Minibinder variants against a LuxR-family regulator from Erwinia

The target is a LuxR-family transcriptional regulator from Erwinia.

Target sequence: MFTLAVLDSDAFCCKGIADYFEARDIRTFCCPDMTELEFTLEIHSVQVVIAELATSKDTFFRCVKFLTQLNLRWPHIRLIIFTQIADPVLIKYVLQHVPHCNMVMKNDSVQQLAACIFAGASGHPFNSSSQAMVWKYNQDEHKTLTPLEFRLLELMARGKTNKLIAPIVSRSNKTISSHKQNIMKKLGCRNVVELHNKLFKLDMLQRIK

Starting binder sequence: SDDARIFNPLFAAFKRAGELAETNPEAKRELDEFLARFQSILDAGDDSAAELFRLFADIADTIERVESQ

The two are predicted to dock like this:
């Protein structure tokens, strides 16, 4: 008998997943945050983790960091990302840096999520039709965030100024300004106001769930 | 219900078929077809027990054939 754990603070989404799989005799744990997920993985035999990229208690950047390390901590667990986050640059970064994951977008069906779980169990790669379109659109390498650019995004989302960021990443203020211009270009932001609006929307997804 | 229980044996069957597909080209080709068939059954929006049991039986037949080589 295989068992699922779901990392999602959206109670309706988690209930929908649990109802679908429990009706099919698949034990499903609903974990509203990373603390509850870690506790569940320590005490239960879980084969598949279905994870959002942010929860009400866990920022997008914290979730991505946690998921990047999941395979090292629990190498037997299959990771499936099931997310409403659709920004193609952010999704491309996740796919490139979170090892051994498959992805289903929340605008896809629970049936595609089930197909993804079984493809993953067989070692077969799976991408939902929505994820395949995002990946195809984003084949241009100059739209790929570097690990440093991703870290700078995190610090900016926390409200850090260049003066506060500079010592953290061991770079000059001028170098940080240059990286911010590259980040804005990659994210399709014409100015700092659009960048802050995008980061604010990402933070709002964390809080509203 | 017996219909509700098909997912557990089906998951185990796909996992085993995946292991065999790492070294057996026929198993790999058949796995691709089984996954496409599974997705088609689910996309019809009908948990047809008969179709899922037939898929399971076909996967089990492939596993048995490959393991007997």
């Amino acid at each position: 008998m295989f068992t699922l754990a779901v990392l999602d603070s959206d109670a309706f989404c988690c209930k929908g997943i649990a109802d679908y799989f429990e009706a099919r005799d698949i034990r499903t744990f609903c974990c509203p945050d990373m603390t509850e997920l870690e506790f569940t993985l320590e005490i239960h035999s879980v084969q598949v983790v279905i994870a959002e990229l942010a929860t009400s208690k866990d920022t997008f950047f914290r979730c991505v960091k946690f998921l990047t390390q999941l395979n090292l901590r629990w190498p037997h667990i299959r990771l499936i990302i099931f997310t409403q986050i659709a920004d193609p640059v952010l999704i491309k970064y996740v796919l490139q840096h979170v090892p051994h994951c498959n992805m289903v977008m929340k605008n896809d069906s629970v049936q595609q999520l089930a197909a993804c779980i079984f493809a993953g169990a067989s070692g077969h790669p799976f991408n939902s039709s929505s994820q395949a379109m995002v990946w195809k659109y984003n084949q241009d390498e100059h739209k790929t965030l570097t690990p440093l650019e991703f870290r700078l995004l995190e610090l900016m989302a926390r409200g850090k100024t260049n003066k506060l960021i500079a010592p953290i990443v061991s770079r000059s203020n001028k170098t940080i300004s240059s990286h911010k211009q590259n980040i804005m270009k990659k994210l399709g932001c014409r100015n700092v106001v659009e960048l802050h609006n995008k980061l604010f929307k990402l933070d709002m997804l964390q809080r509203i769930k | 219900s017996d219909d509700a229980r098909i997912f557990n044996p089906l998951f185990a069957a796909f996992k085993r078929a995946g292991e065999l597909a790492e070294t057996n080209p026929e198993a790999k080709r058949e796995l691709d077809e089984f996954l496409a068939r599974f997705q088609s059954i689910l996309d019809a929006g009908d948990d047809s027990a008969a179709e899922l049991f037939r898929l399971f039986a076909d996967i089990a037949d492939t596993i048995e054939r490959v393991e007997s080589q």

All structures and binding effects described here are predicted by computation, and none has been measured.

1. The first candidate carries L42D, in the binder's second helix, and is predicted to bind far more weakly than the starting design, which serves as the reference until a candidate improves on it. Leu42 rests against target Gln111 and Ala114, whereas the aspartate variant cannot be placed reliably on the target. A short, charged side chain probably pays heavily for shedding water at this site.

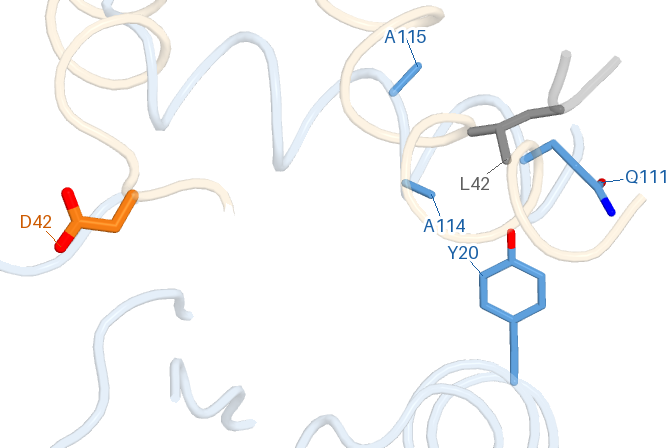
L42D, overlaid on the reference pose near target Gln111, Ala114 and Ala115, with the old side chain in gray, the new one in orange and target residues in blue. Here and below, any dashes link polar atoms that lie close in one sampled model; some don't hold up in repeat predictions, and the text doesn't count them.

2. The replacement F7S, in the first helix, greatly reduces predicted binding. Phe7 lies against target Arg24, Ile26 and Phe118, and with serine no dependable binding geometry emerges. The likely cost is the loss of a broad nonpolar ring, so the reference keeps phenylalanine.

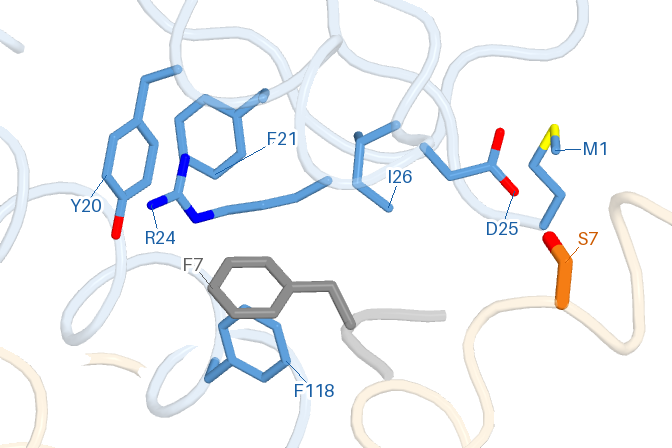
F7S, overlaid on the reference pose beside target Arg24, Ile26 and Phe118.

3. With F7D, L35F and F38V together, predicted binding is essentially unchanged, and none is carried forward. Asp7 gives up the ring's contacts and only grazes target Met1. In the second helix, Phe35 meets target Ala119 and His124 as leucine did, while Val38 merely brushes Ala115, where Phe38 covered target Ala115 and Phe118. The binder also shifts: its Phe14, Gln39 and Leu42 reach target Ser122, Phe126 and Gln112, respectively, as Asn8 leaves target Met1 and the Phe2 backbone, and Phe11 leaves target Val48. Gains may offset losses, but the individual effects cannot be separated.

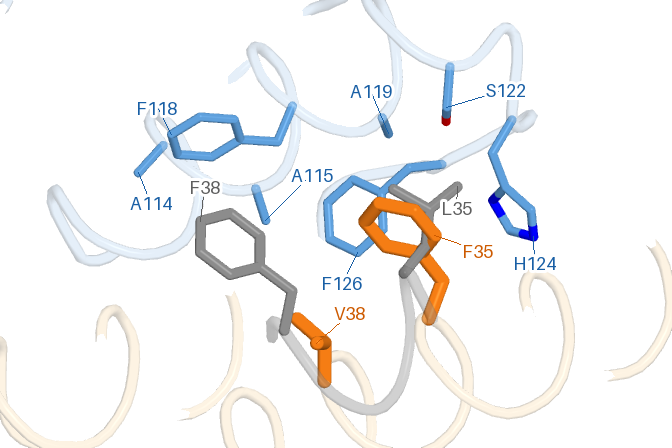
L35F and F38V, with target Ala115, Phe118, Ala119 and His124.

4. The candidate bearing K15Y, in the first helix, is much less likely to bind, by the model. Lys15 makes only glancing contact with target Ala121 and Ser122, yet tyrosine leaves the complex without a well-defined arrangement. These faint contacts do not explain so large an effect. Lysine stays.

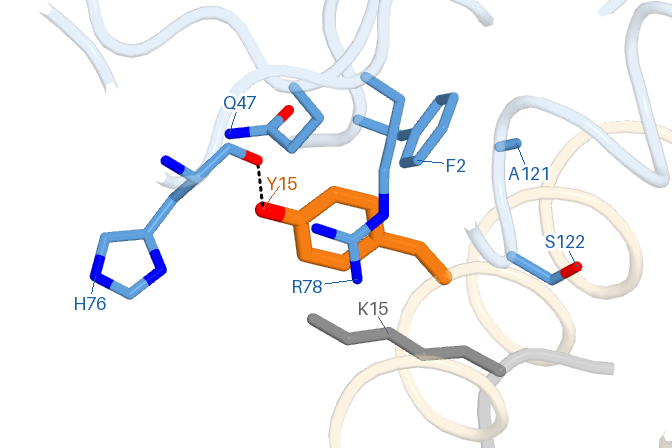
K15Y, with target Phe2, Ala121 and Ser122 among the surrounding residues.

5. N8Y, also in the first helix, is predicted to weaken binding sharply and is set aside. Asn8 touches target Met1 and hydrogen-bonds to the backbone of target Phe2 and Asp25; the tyrosine variant has no trustworthy placement. A compact amide can both donate and accept hydrogen bonds at close range, a geometry that a long phenolic side chain is unlikely to reproduce.

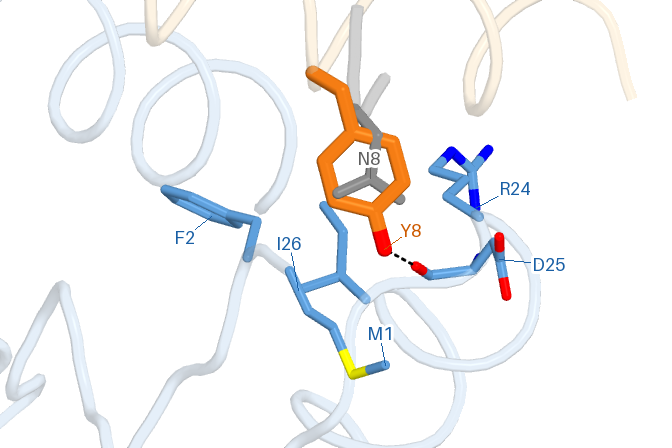
N8Y beside target Met1, Phe2 and Asp25.

6. With F7W, predicted binding is greatly improved. Tryptophan meets the same target residues as phenylalanine: Arg24, Ile26 and Phe118. Since the partners are unchanged, the gain plausibly comes from the larger indole ring covering them more fully. This candidate becomes the reference.

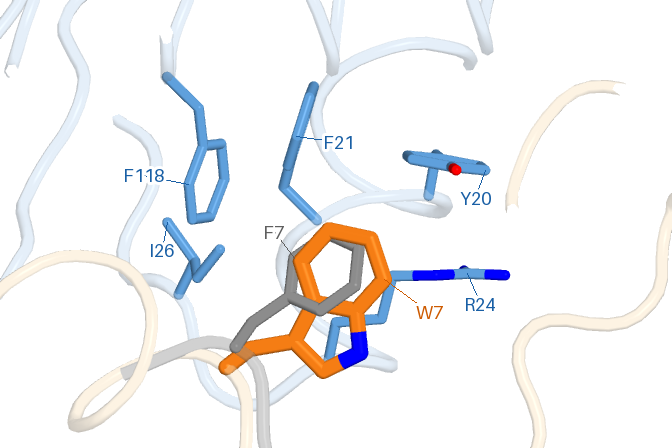
F7W among target Arg24, Ile26 and Phe118.

7. L10G makes the binder far less likely to bind, by the model, and is not retained. Leu10, about a helical turn from Trp7, leans on target Phe118, and the glycine variant finds no convincing fit. Glycine removes the nonpolar side chain and tends to destabilize helices; either effect could contribute.

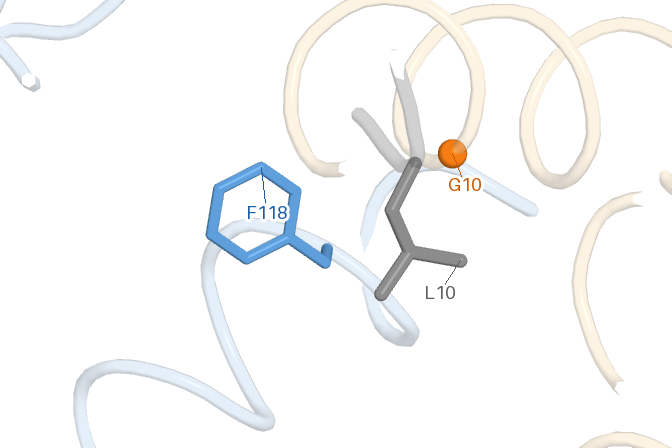
L10G next to target Phe118.

8. Combining A4L, N8Y and L10Y in the first helix reduces predicted binding severely. In the reference, Ala4 touches target Arg24, Asn8 bonds to the backbone of target Phe2 and Asp25, and Leu10 contacts target Phe118. The candidate's position is too uncertain to assign new contacts. N8Y was damaging alone and may suffice to explain the result, leaving the other replacements unjudged. All three are dropped.

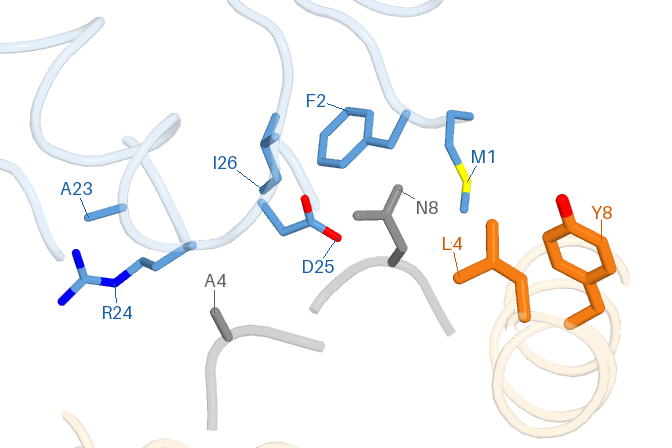
N8Y and A4L, overlaid on the reference pose near target Phe2, Arg24 and Asp25.

9. The first-helix replacement F11L is predicted to strengthen binding. Phe11 contacts target Phe2, Val48, Phe118 and Ala121, of which leucine keeps only Phe2 and Phe118. Meanwhile, binder Trp7 gains target Tyr20 and Ala114, and binder Phe38 loses target Ala115. The smaller hydrophobic side chain may let the nearby indole settle more favorably. Leu11 joins Trp7 in the reference.

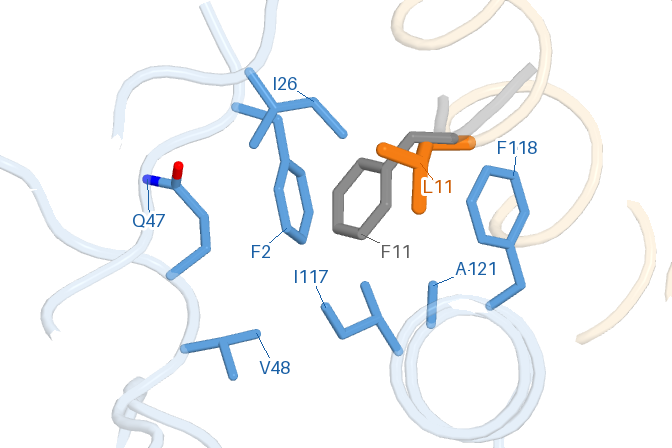
F11L, with target Phe2, Val48, Phe118 and Ala121.

10. Predicted binding is reduced by N8L. Leucine rests against target Asp25, but its side chain cannot form asparagine's hydrogen bonds to the backbone of target Phe2 and Asp25. Binder Trp7 also loses contact with target Ile26. Nonpolar contact appears to be a poor substitute for these bonds, and Asn8 remains.

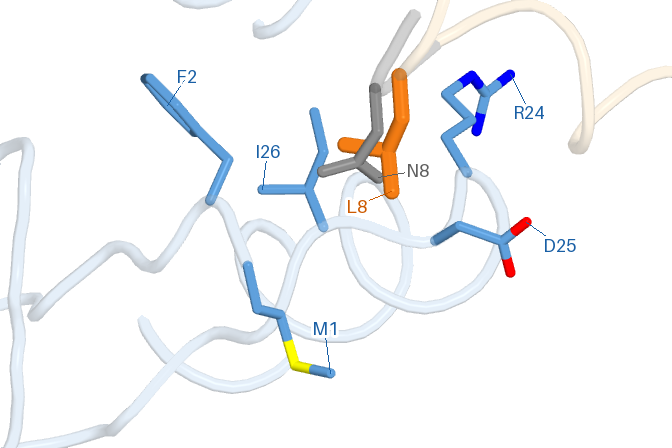
N8L near target Phe2, Asp25 and Ile26.

11. D43E, in the second helix, leaves predicted binding about the same. Either acid only skims target Gln112, so the extra methylene presumably matters little at this edge of the interface. Binder Gln39 gains contact with target Ala115 without evident benefit, and the reference stands.

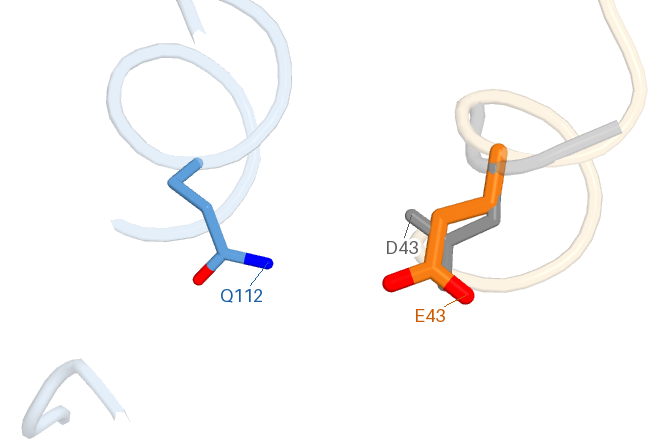
D43E beside target Gln112.

12. The N8T candidate is less likely to bind, by the model, and is not adopted. Threonine hydrogen-bonds to target Asp25 but lacks asparagine's bond to the target Phe2 backbone, and binder Trp7 again parts from target Ile26. Together with the tyrosine and leucine results, this suggests that position 8 needs the reach and geometry of the amide as well as its polarity.

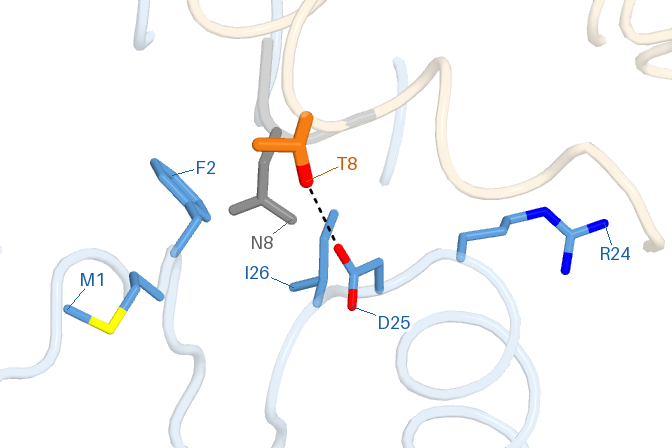
N8T, with target Phe2, Asp25 and Ile26.

13. W7Q is predicted to weaken binding greatly. In the reference, Trp7 spreads across target Tyr20, Arg24, Ile26, Ala114 and Phe118; with glutamine, the bound arrangement is unresolved. A flexible polar side chain probably cannot replace the indole's broad surface, echoing the result with serine. Tryptophan is kept.

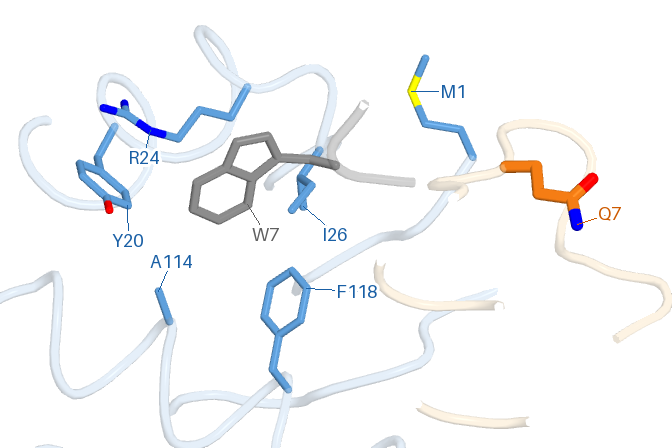
W7Q, overlaid on the reference pose among target Tyr20, Arg24, Ile26, Ala114 and Phe118.

14. When E22K, E30K and L35H are made together, predicted binding is improved. Position 22 in the first helix and position 30 in the second have no persistent target contact as either glutamate or lysine. His35 keeps leucine's contacts with target Ala119 and His124, adds Phe118 and hydrogen-bonds to Ser122. Binder Leu31 also gains target His124, while Trp7 loses target Tyr20. Histidine's combination of a flat ring and polar nitrogens is a plausible cause, but the charge reversals could affect helix stability or longer-range electrostatics, and no candidate isolates these effects. All three enter the reference.

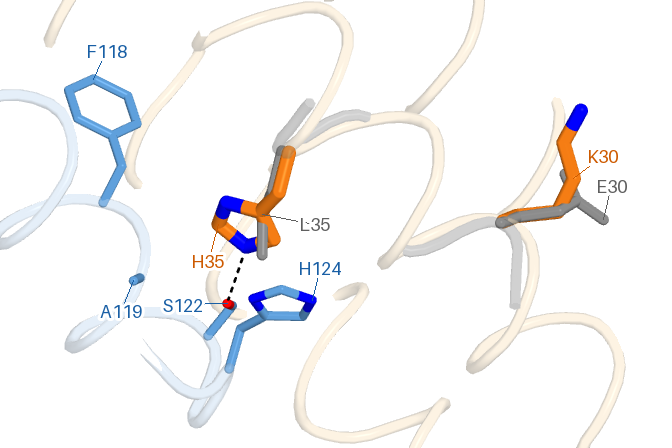
L35H and E30K, with target Phe118, Ala119, Ser122 and His124.

15. With D47E, in a binder loop, predicted binding is effectively unchanged. Glutamate preserves aspartate's salt bridge to target Arg24 and reaches target Tyr20, which it both touches and hydrogen-bonds. Binder Trp7, however, loses target Ala114, possibly cancelling the gain. The reference keeps Asp47.

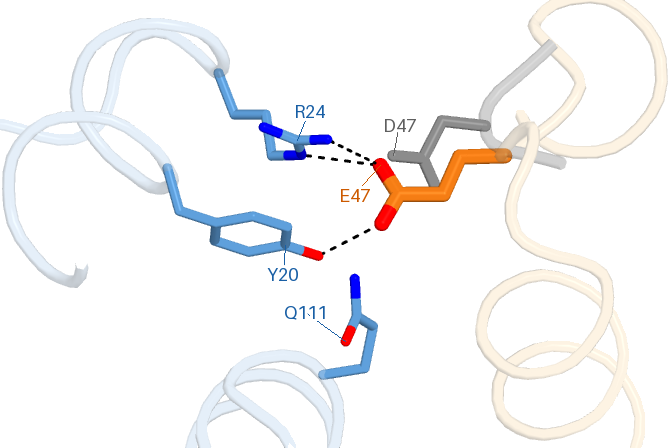
D47E near target Tyr20, Arg24 and Gln111.

The best design overall is candidate 14, which carries F7W, F11L, E22K, E30K and L35H and is predicted to be far more likely to bind than the starting design.

Its sequence: SDDARIWNPLLAAFKRAGELAKTNPEAKRKLDEFHARFQSILDAGDDSAAELFRLFADIADTIERVESQ

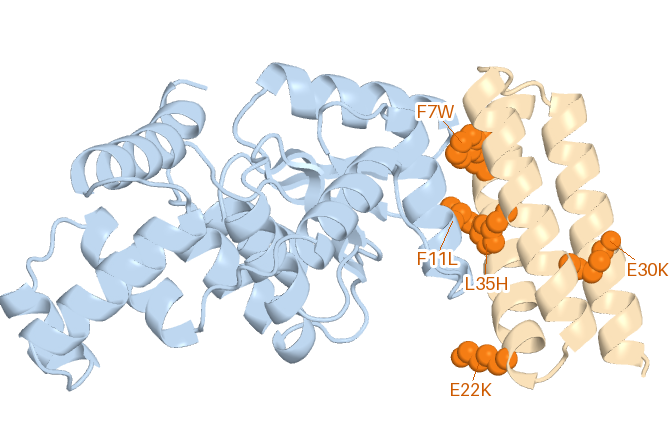
The whole final complex, with the target in pale blue, the binder in pale orange and side chains that differ from the start as orange spheres.

The predictions favor a binder that surrounds target Phe118 with nonpolar and aromatic side chains, here Trp7, Leu10, Leu11, Phe14, His35 and Phe38, with Leu42 extending the patch to target Gln111, Ala114 and Ala115. The preferred size depends on the site: tryptophan outperforms phenylalanine at position 7, whereas the smaller leucine does so at position 11.

Around this core, the favored design has precisely placed polar groups. Asn8, bonded to the backbone of target Phe2 and Asp25, is preferred to every alternative tried. Binder Asp32 hydrogen-bonds to target His124, and either acid at position 47 pairs with target Arg24. His35 adds a bond to target Ser122, although its benefit is predicted only in company with Lys22 and Lys30.

The predictions argue against aspartate at binder position 42, glycine at 10, tyrosine at 15, and tyrosine, leucine or threonine at 8. They also disfavor trading the ring at position 7 for a smaller polar side chain, a change tolerated only alongside other replacements and a shifted pose. Lengthening the acids at positions 43 and 47 brings no predicted advantage.